The target is Group IID secretory phospholipase A2.

Target sequence: MRLALLCGLLLAGITATQGGLLNLNKMVTHMTGKKAFFSYWPYGCHCGLGGKGQPKDATDWCCQKHDCCYAHLKIDGCKSLTDNYKYSISQGTIQCSDNGSWCERQLCACDKEVALCLKQNLDSYNKRLRYYWRPRCKGKTPAC

Starting minibinder sequence: NPHAGEIAELEAEIEATKQQADALMQIIMNNFKAIIAYDLANDPRAAIVEMDAKEKTREAQKLYKIISQKYARIEALQ

In silico complex, binder last:
């Protein structure tokens, strides 16, 4: 059994908030050029470890929308831990595989949306928010 | 600025603290990879590694508090 194949199968064991973590990490790293784990986990109030309060900036809003996307899939009965989607990136375009289940396709769409959103907002990325102390996250948490 | 020396010291301390937090983040990321492998193998060590990840996360939050306080001090000196 090849190690790369085993790593793909290992993603099925992550919790719902961690579902597809390696796919999301690779996708965000490719699209933004940043090391996604170090740049976006955590970031602001909504990137990485769940979220509360008003998003701090456009990048943080991308993560709030992504959290909502996952929450909708959970309500629809998707198991993000076991829904290991396939995708490719070509010429800066993310293509989700059409061959997966409905849940796999929707999970891929959630991750594609956040990766593009993070890329679009790179110009306003704030290094201070990478080290944000989460108890300072205040205000009404936006509804999905 | 009569506070330029103090601001420079605070900035250096912030950068050192960020490096400590980044080292914790690397450990946490490695822990998540190990949890995935242990869960797939039905290995009870997954729970032990999860506890360590939670502890390192709490340690990182203490460092973020220090960074937040030092930024507030810099702002007050300007």

The structures and effects we'll look at are all computed predictions, and none has been tested experimentally.

## Mutant 1: D39L

We begin with D39L, in the binder's first helix, where Asp39 has no steady contact with the target. Should the binder carry this mutation, its affinity is predicted to rise. The binder shifts, and Leu39 settles against the target's Thr82. Leucine probably suits the threonine's methyl group better than a charged side chain that prefers water. We carry D39L forward.

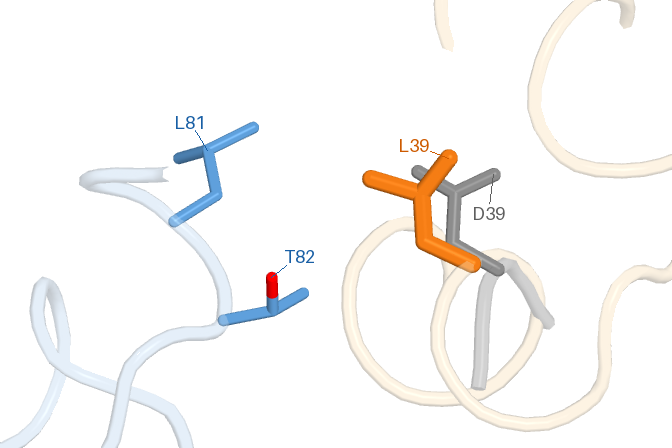
D39L near the target's Leu81 and Thr82, with the old binder laid onto the new pose, the old side chain gray, the new one orange and target residues blue. Each close-up shows one of several predicted models, with close polar atoms joined by dashes; the description keeps to bonds found in a majority of the models.

## Mutant 2: K33R

K33R exchanges one positive side chain for another in the first helix, where Lys33 only grazes the target's Leu22. What happens to predicted binding is that it stays about where it was. Arg33 rests more fully against that leucine, but a charged group presumably gains little from a hydrocarbon neighbor. We keep Lys33.

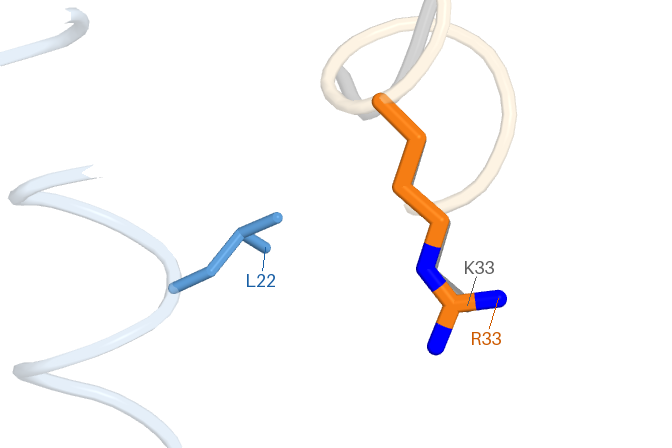
K33R beside the target's Leu22.

## Mutant 3: I36F

One turn along, I36F replaces an isoleucine that nestles against the target's Leu22. Versus the best design so far, this mutant is predicted to be a far weaker binder. Phe36 finds no lasting contact with the target. Both side chains are hydrophobic, so the likely problem is shape: a broad, rigid ring may not fit where isoleucine does.

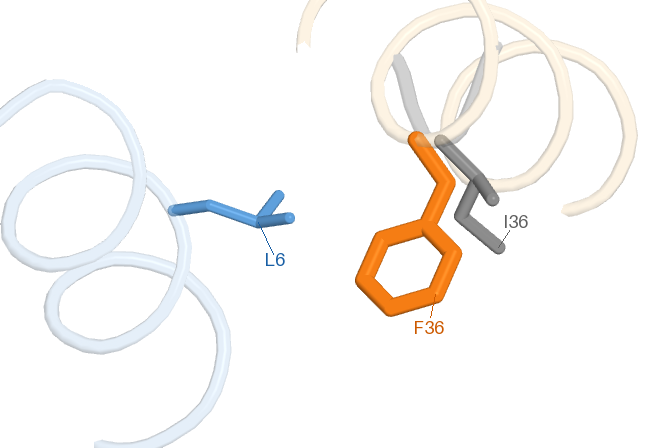
I36F with the target's Leu6, the old binder overlaid on the new pose.

## Mutant 4: K65I

Now to the binder's second helix, where K65I replaces a lysine lying against the target's Trp133. Should this mutation be made, recognition of the target is expected to deteriorate sharply. Ile65 still touches the tryptophan, but the binder moves. Its Asp22 loses a salt bridge to the target's Arg130 and a hydrogen bond to the target's Tyr131, and its Ala21 leaves that tyrosine. A new hydrogen bond from the binder's Tyr64 to that arginine apparently cannot compensate. Isoleucine branches close to the backbone, which may be awkward here.

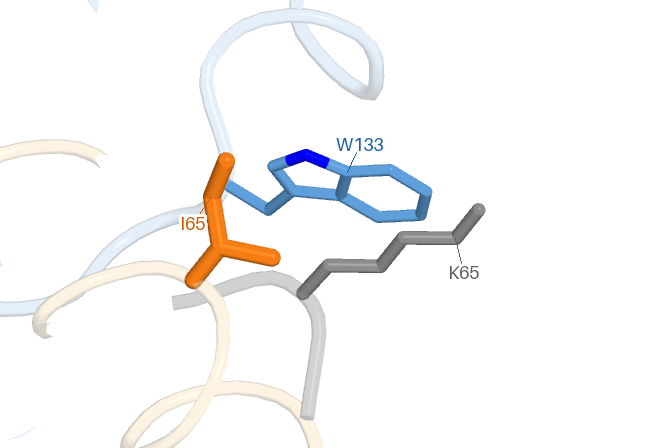
K65I beside the target's Trp133.

## Mutant 5: D22N

D22N removes the charge from that same Asp22, in the first helix, which pairs with the target's Arg130 and both touches and hydrogen-bonds to its Tyr131. With asparagine here, the binder's modelled affinity falls. The hydrogen bond survives, but the salt bridge and the packing go. The pose also shifts, bringing the binder's Ile36 against the target's Gln18 and Leu21. Since asparagine is nearly the size of aspartate, the missing charge is the likely cause.

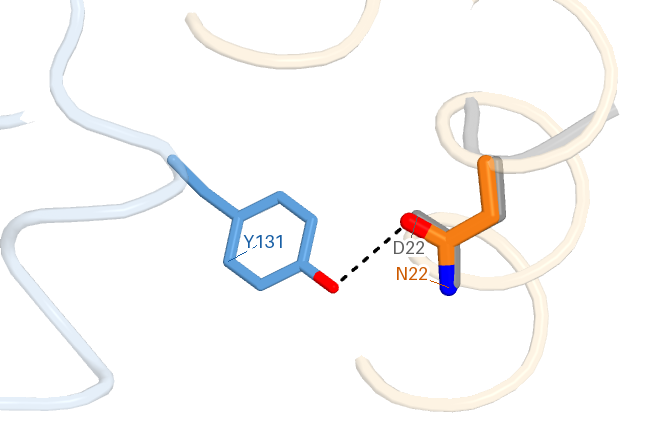
D22N with the target's Tyr131, the old binder overlaid on the new pose.

## Mutant 6: A21I

Next door, A21I enlarges a small binder residue that sits against the target's Tyr131. What happens to computed binding is that it goes down. Ile21 still meets the tyrosine, but the binder repositions. Its Met25 comes off the target's Phe38, while its Tyr64 gains a hydrogen bond to the target's Arg130. There seems to be little room for anything bulkier than alanine.

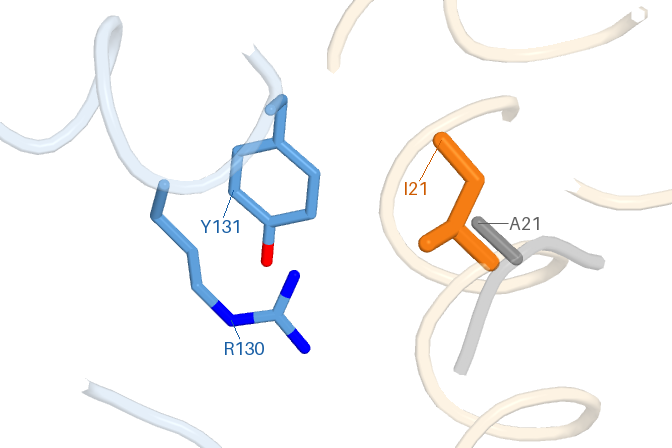
A21I near the target's Arg130 and Tyr131.

## Mutant 7: A37Q

A37Q puts a longer, polar side chain in the first helix, where Ala37 touches the target's Thr17. Versus the best design so far, this mutant is predicted to bind about equally well. Gln37 keeps the contact and adds a hydrogen bond to the threonine. Such a bond may simply replace those that both partners already make with water. Ala37 stays.

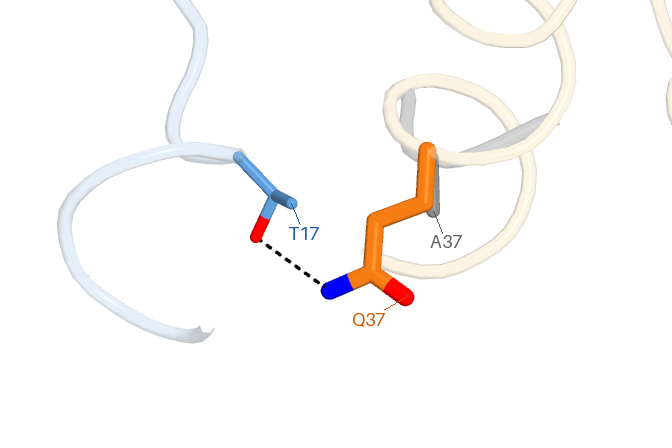
A37Q beside the target's Thr17.

## Mutant 8: L39G

Let's return to binder position 39, where L39G removes the leucine resting on the target's Thr82. Should we make this change, recognition is predicted to deteriorate. Gly39 has no stable hold on the target, and the binder's Gln26 loses touch with the target's Phe38. Neither aspartate nor glycine supplies leucine's contact, which suggests that the hydrophobic side chain itself is useful. Glycine may also loosen the helix.

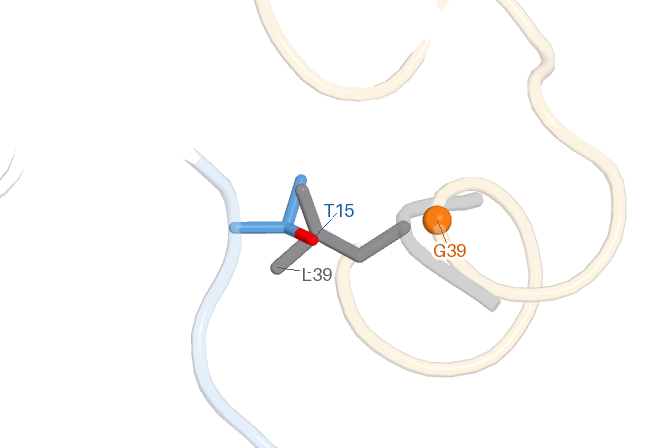
L39G with the target's Thr15, the old binder overlaid on the new pose.

## Mutant 9: K65V

K65V puts a short, branched side chain in place of the second-helix lysine that lies on the target's Trp133. Should the binder carry it, its affinity is expected to fall steeply. Val65 keeps the tryptophan contact. As with isoleucine, though, the binder's Asp22 loses its bonds to the target's Arg130 and Tyr131, its Ala21 leaves that tyrosine, and its Tyr64 gains a hydrogen bond to that arginine. Merely touching the tryptophan appears not to be enough.

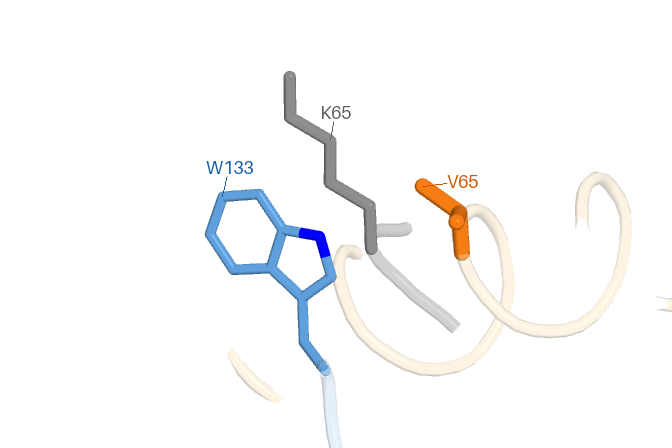
K65V beside the target's Trp133.

## Mutant 10: Y71E

Farther down the second helix, Y71E replaces a tyrosine that leans on the target's Arg128. With glutamate here, predicted binding goes down. This is despite a salt bridge from Glu71 to that arginine, and a closer contact between the binder's Lys33 and the target's Leu22. An aromatic ring offers arginine a broad surface, which is plausibly worth more than a charge pair competing with water.

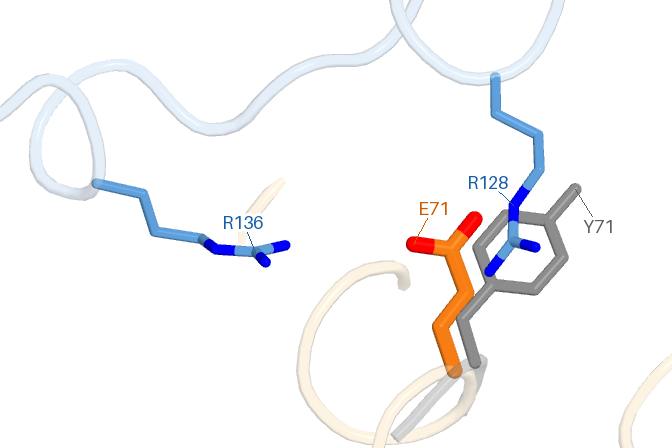
Y71E near the target's Arg128 and Arg136.

## Mutant 11: D22P

D22P puts proline in the first helix, replacing the aspartate bonded to the target's Arg130 and Tyr131. Versus the best design so far, this mutant is modelled as much the weaker binder. Pro22 makes neither bond and only brushes the target's Phe38. The binder's Ala21, Gln26 and Tyr64 also lose their respective contacts with the target's Tyr131, Phe38 and Tyr132. Proline cannot donate a backbone hydrogen bond, so it probably distorts the helix as well as removing the charge.

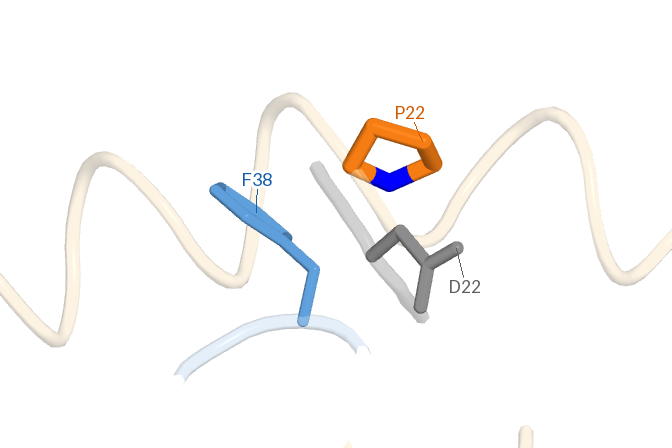
D22P with the target's Phe38, the old binder overlaid on the new pose.

## Mutant 12: M29F

M29F brings an aromatic ring into the first helix, where Met29 touches the target's Phe37. Should this mutation be made, recognition is predicted to improve. Phe29 reaches both Phe37 and Phe38 of the target. A flat ring likely covers this aromatic patch better than methionine does, and it has less flexibility to give up on binding. M29F joins D39L in the best design so far.

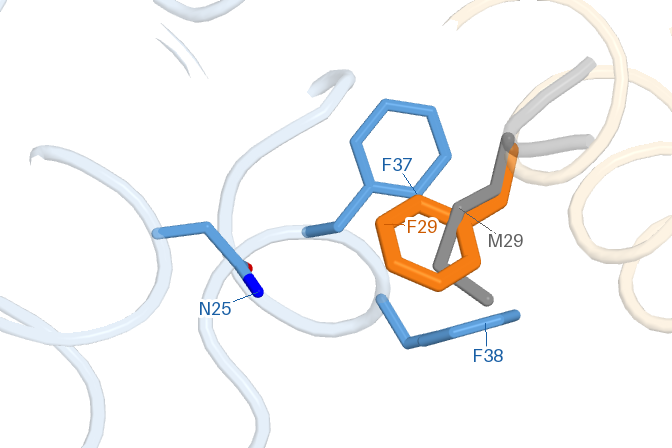
M29F among the target's Asn25, Phe37 and Phe38.

## Mutant 13: I67V

I67V trims a second-helix isoleucine that contacts the target's Tyr131. Should the binder carry valine here, its computed affinity holds roughly steady. Val67 no longer reliably reaches the target, and the binder's Ala21 also slips off the tyrosine. These contacts seem to contribute little by themselves. With nothing gained, we keep Ile67.

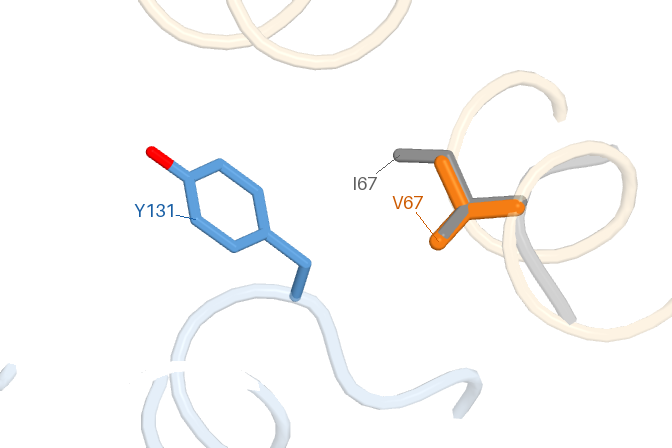
I67V near the target's Tyr131.

## Mutant 14: D22L

D22L makes binder position 22 hydrophobic, replacing the aspartate that engages the target's Arg130 and Tyr131. What happens to modelled binding is that it drops. The new leucine rests on the target's Phe38 instead. The binder's Ala21 parts from the target's Tyr131, and the binder's Tyr64 from the target's Tyr132 and Trp133. Asparagine, proline and leucine all forfeit the salt bridge, which points to a need for negative charge here.

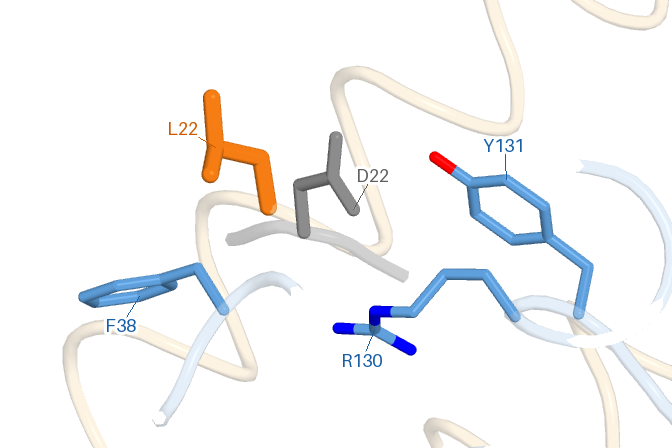
D22L with the target's Phe38, Arg130 and Tyr131.

## Mutant 15: Y64F

Y64F removes the hydroxyl from a second-helix tyrosine set among the target's Pro42, Tyr131, Tyr132 and Trp133. Versus the best design so far, this mutant is predicted to be the stronger binder. Phe64 keeps all those neighbors except Tyr132. The binder's Lys18 gains a hydrogen bond to the backbone of the target's Lys127, and the binder's Met25 reaches the target's Tyr131. Meanwhile, the binder's Ile67 leaves that tyrosine, and its Gln61 lets go of the target's Arg134. This largely nonpolar site may prefer a ring with no hydroxyl to bury, though so much rearranges that the cause is uncertain. We carry Y64F forward with D39L and M29F.

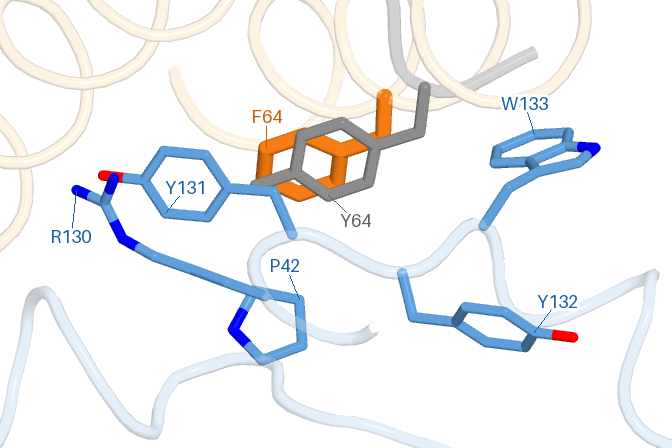
Y64F among the target's Pro42, Arg130, Tyr131, Tyr132 and Trp133.

## Mutant 16: F32V

Back in the first helix, F32V shrinks a phenylalanine that now lies against the target's Phe37. Should we make this swap, recognition is expected to continue essentially unaltered. Val32 gives up that contact and only skims the target's Leu21. Perhaps the binder's nearby Phe29 already covers the patch well enough. Phe32 stays.

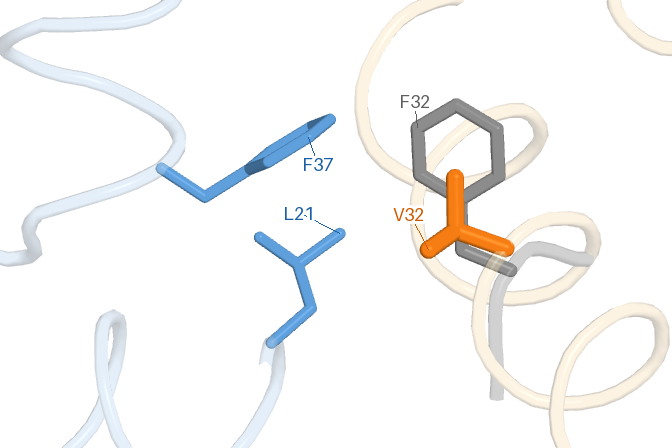
F32V near the target's Leu21 and Phe37.

## Mutant 17: E75P

E75P places proline near the end of the second helix, where Glu75 makes only glancing contact with the target's Arg128. Should the binder carry it, its predicted affinity stays about level. Pro75 has no persistent contact with the target. So near the end of the chain, proline probably disturbs little that matters, in contrast to binder position 22. We leave Glu75 in place.

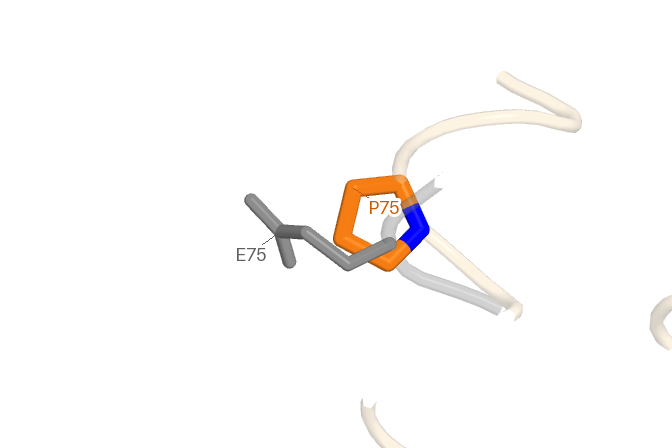
E75P, the old binder overlaid on the new pose, with no target residue close enough to be drawn.

## Mutant 18: K65V in a new background

Here K65V comes into a binder that now has Phe29 and Phe64, and whose Lys65 still lies on the target's Trp133. What happens to predicted binding is that it falls a long way. Val65 touches the tryptophan, but the pose changes. The binder's Ile36 and Leu39 come away from the target's Leu22 and Thr82, while the binder's Phe32 and Ile67 pick up the target's Leu10 and Tyr131.

This time the binder's Asp22 keeps its bonds, so their loss cannot explain every result at position 65. Lysine's long, positively charged side chain may suit the tryptophan ring, or branching near the backbone may strain the helix. These mutants cannot separate the two ideas.

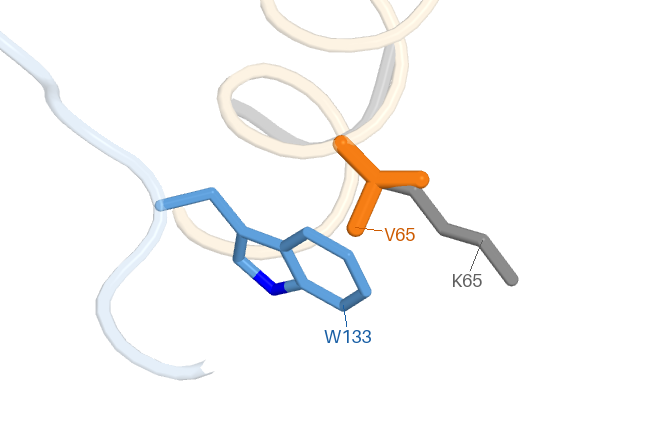
K65V in this background, beside the target's Trp133.

## What this target wants from a binder

The best design overall carries D39L, M29F and Y64F. It is predicted to bind far better than the starting design, and its interface is modelled with confidence.

Final sequence: NPHAGEIAELEAEIEATKQQADALMQIIFNNFKAIIAYLLANDPRAAIVEMDAKEKTREAQKLFKIISQKYARIEALQ

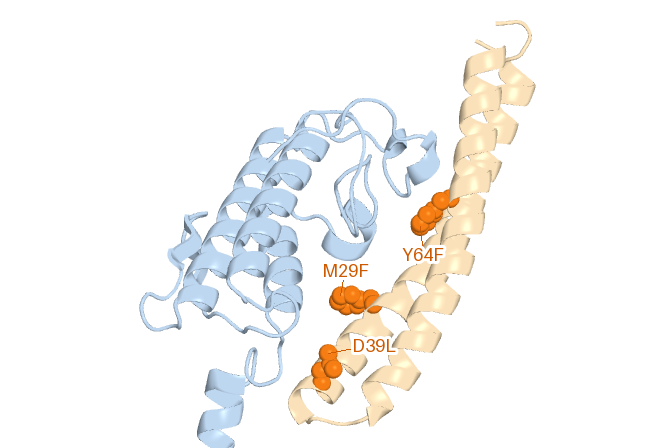
The whole final complex, with the target pale blue, the binder pale orange and the side chains changed by D39L, M29F and Y64F as orange spheres.

The predictions favor a long, mostly hydrophobic face on the binder's first helix. Its Met25 and Phe29 cover the target's aromatic patch around Phe37, Phe38 and Trp41, its Ile36 fits against the target's Leu22 and Leu81, and its Leu39 meets the target's Thr82. Earlier in that helix, they favor a small residue at position 21 and a negatively charged aspartate at 22, facing the target's Arg130 and Tyr131.

On the second helix, they favor phenylalanine at 64 against the target's Pro42, Tyr131 and Trp133, lysine at 65 along that tryptophan, and tyrosine at 71 against the target's Arg128. Binder positions 32, 33, 37, 67 and 75 tolerate the substitutions we've seen, without benefit.

In the binder, the predictions argue against extra bulk at 21 or 36, an uncharged residue at 22 (proline above all), glycine or aspartate at 39, isoleucine or valine at 65, and glutamate at 71. An added hydrogen bond or salt bridge does not by itself improve predicted binding, so judge each side chain by its fit and by what happens across the rest of the interface.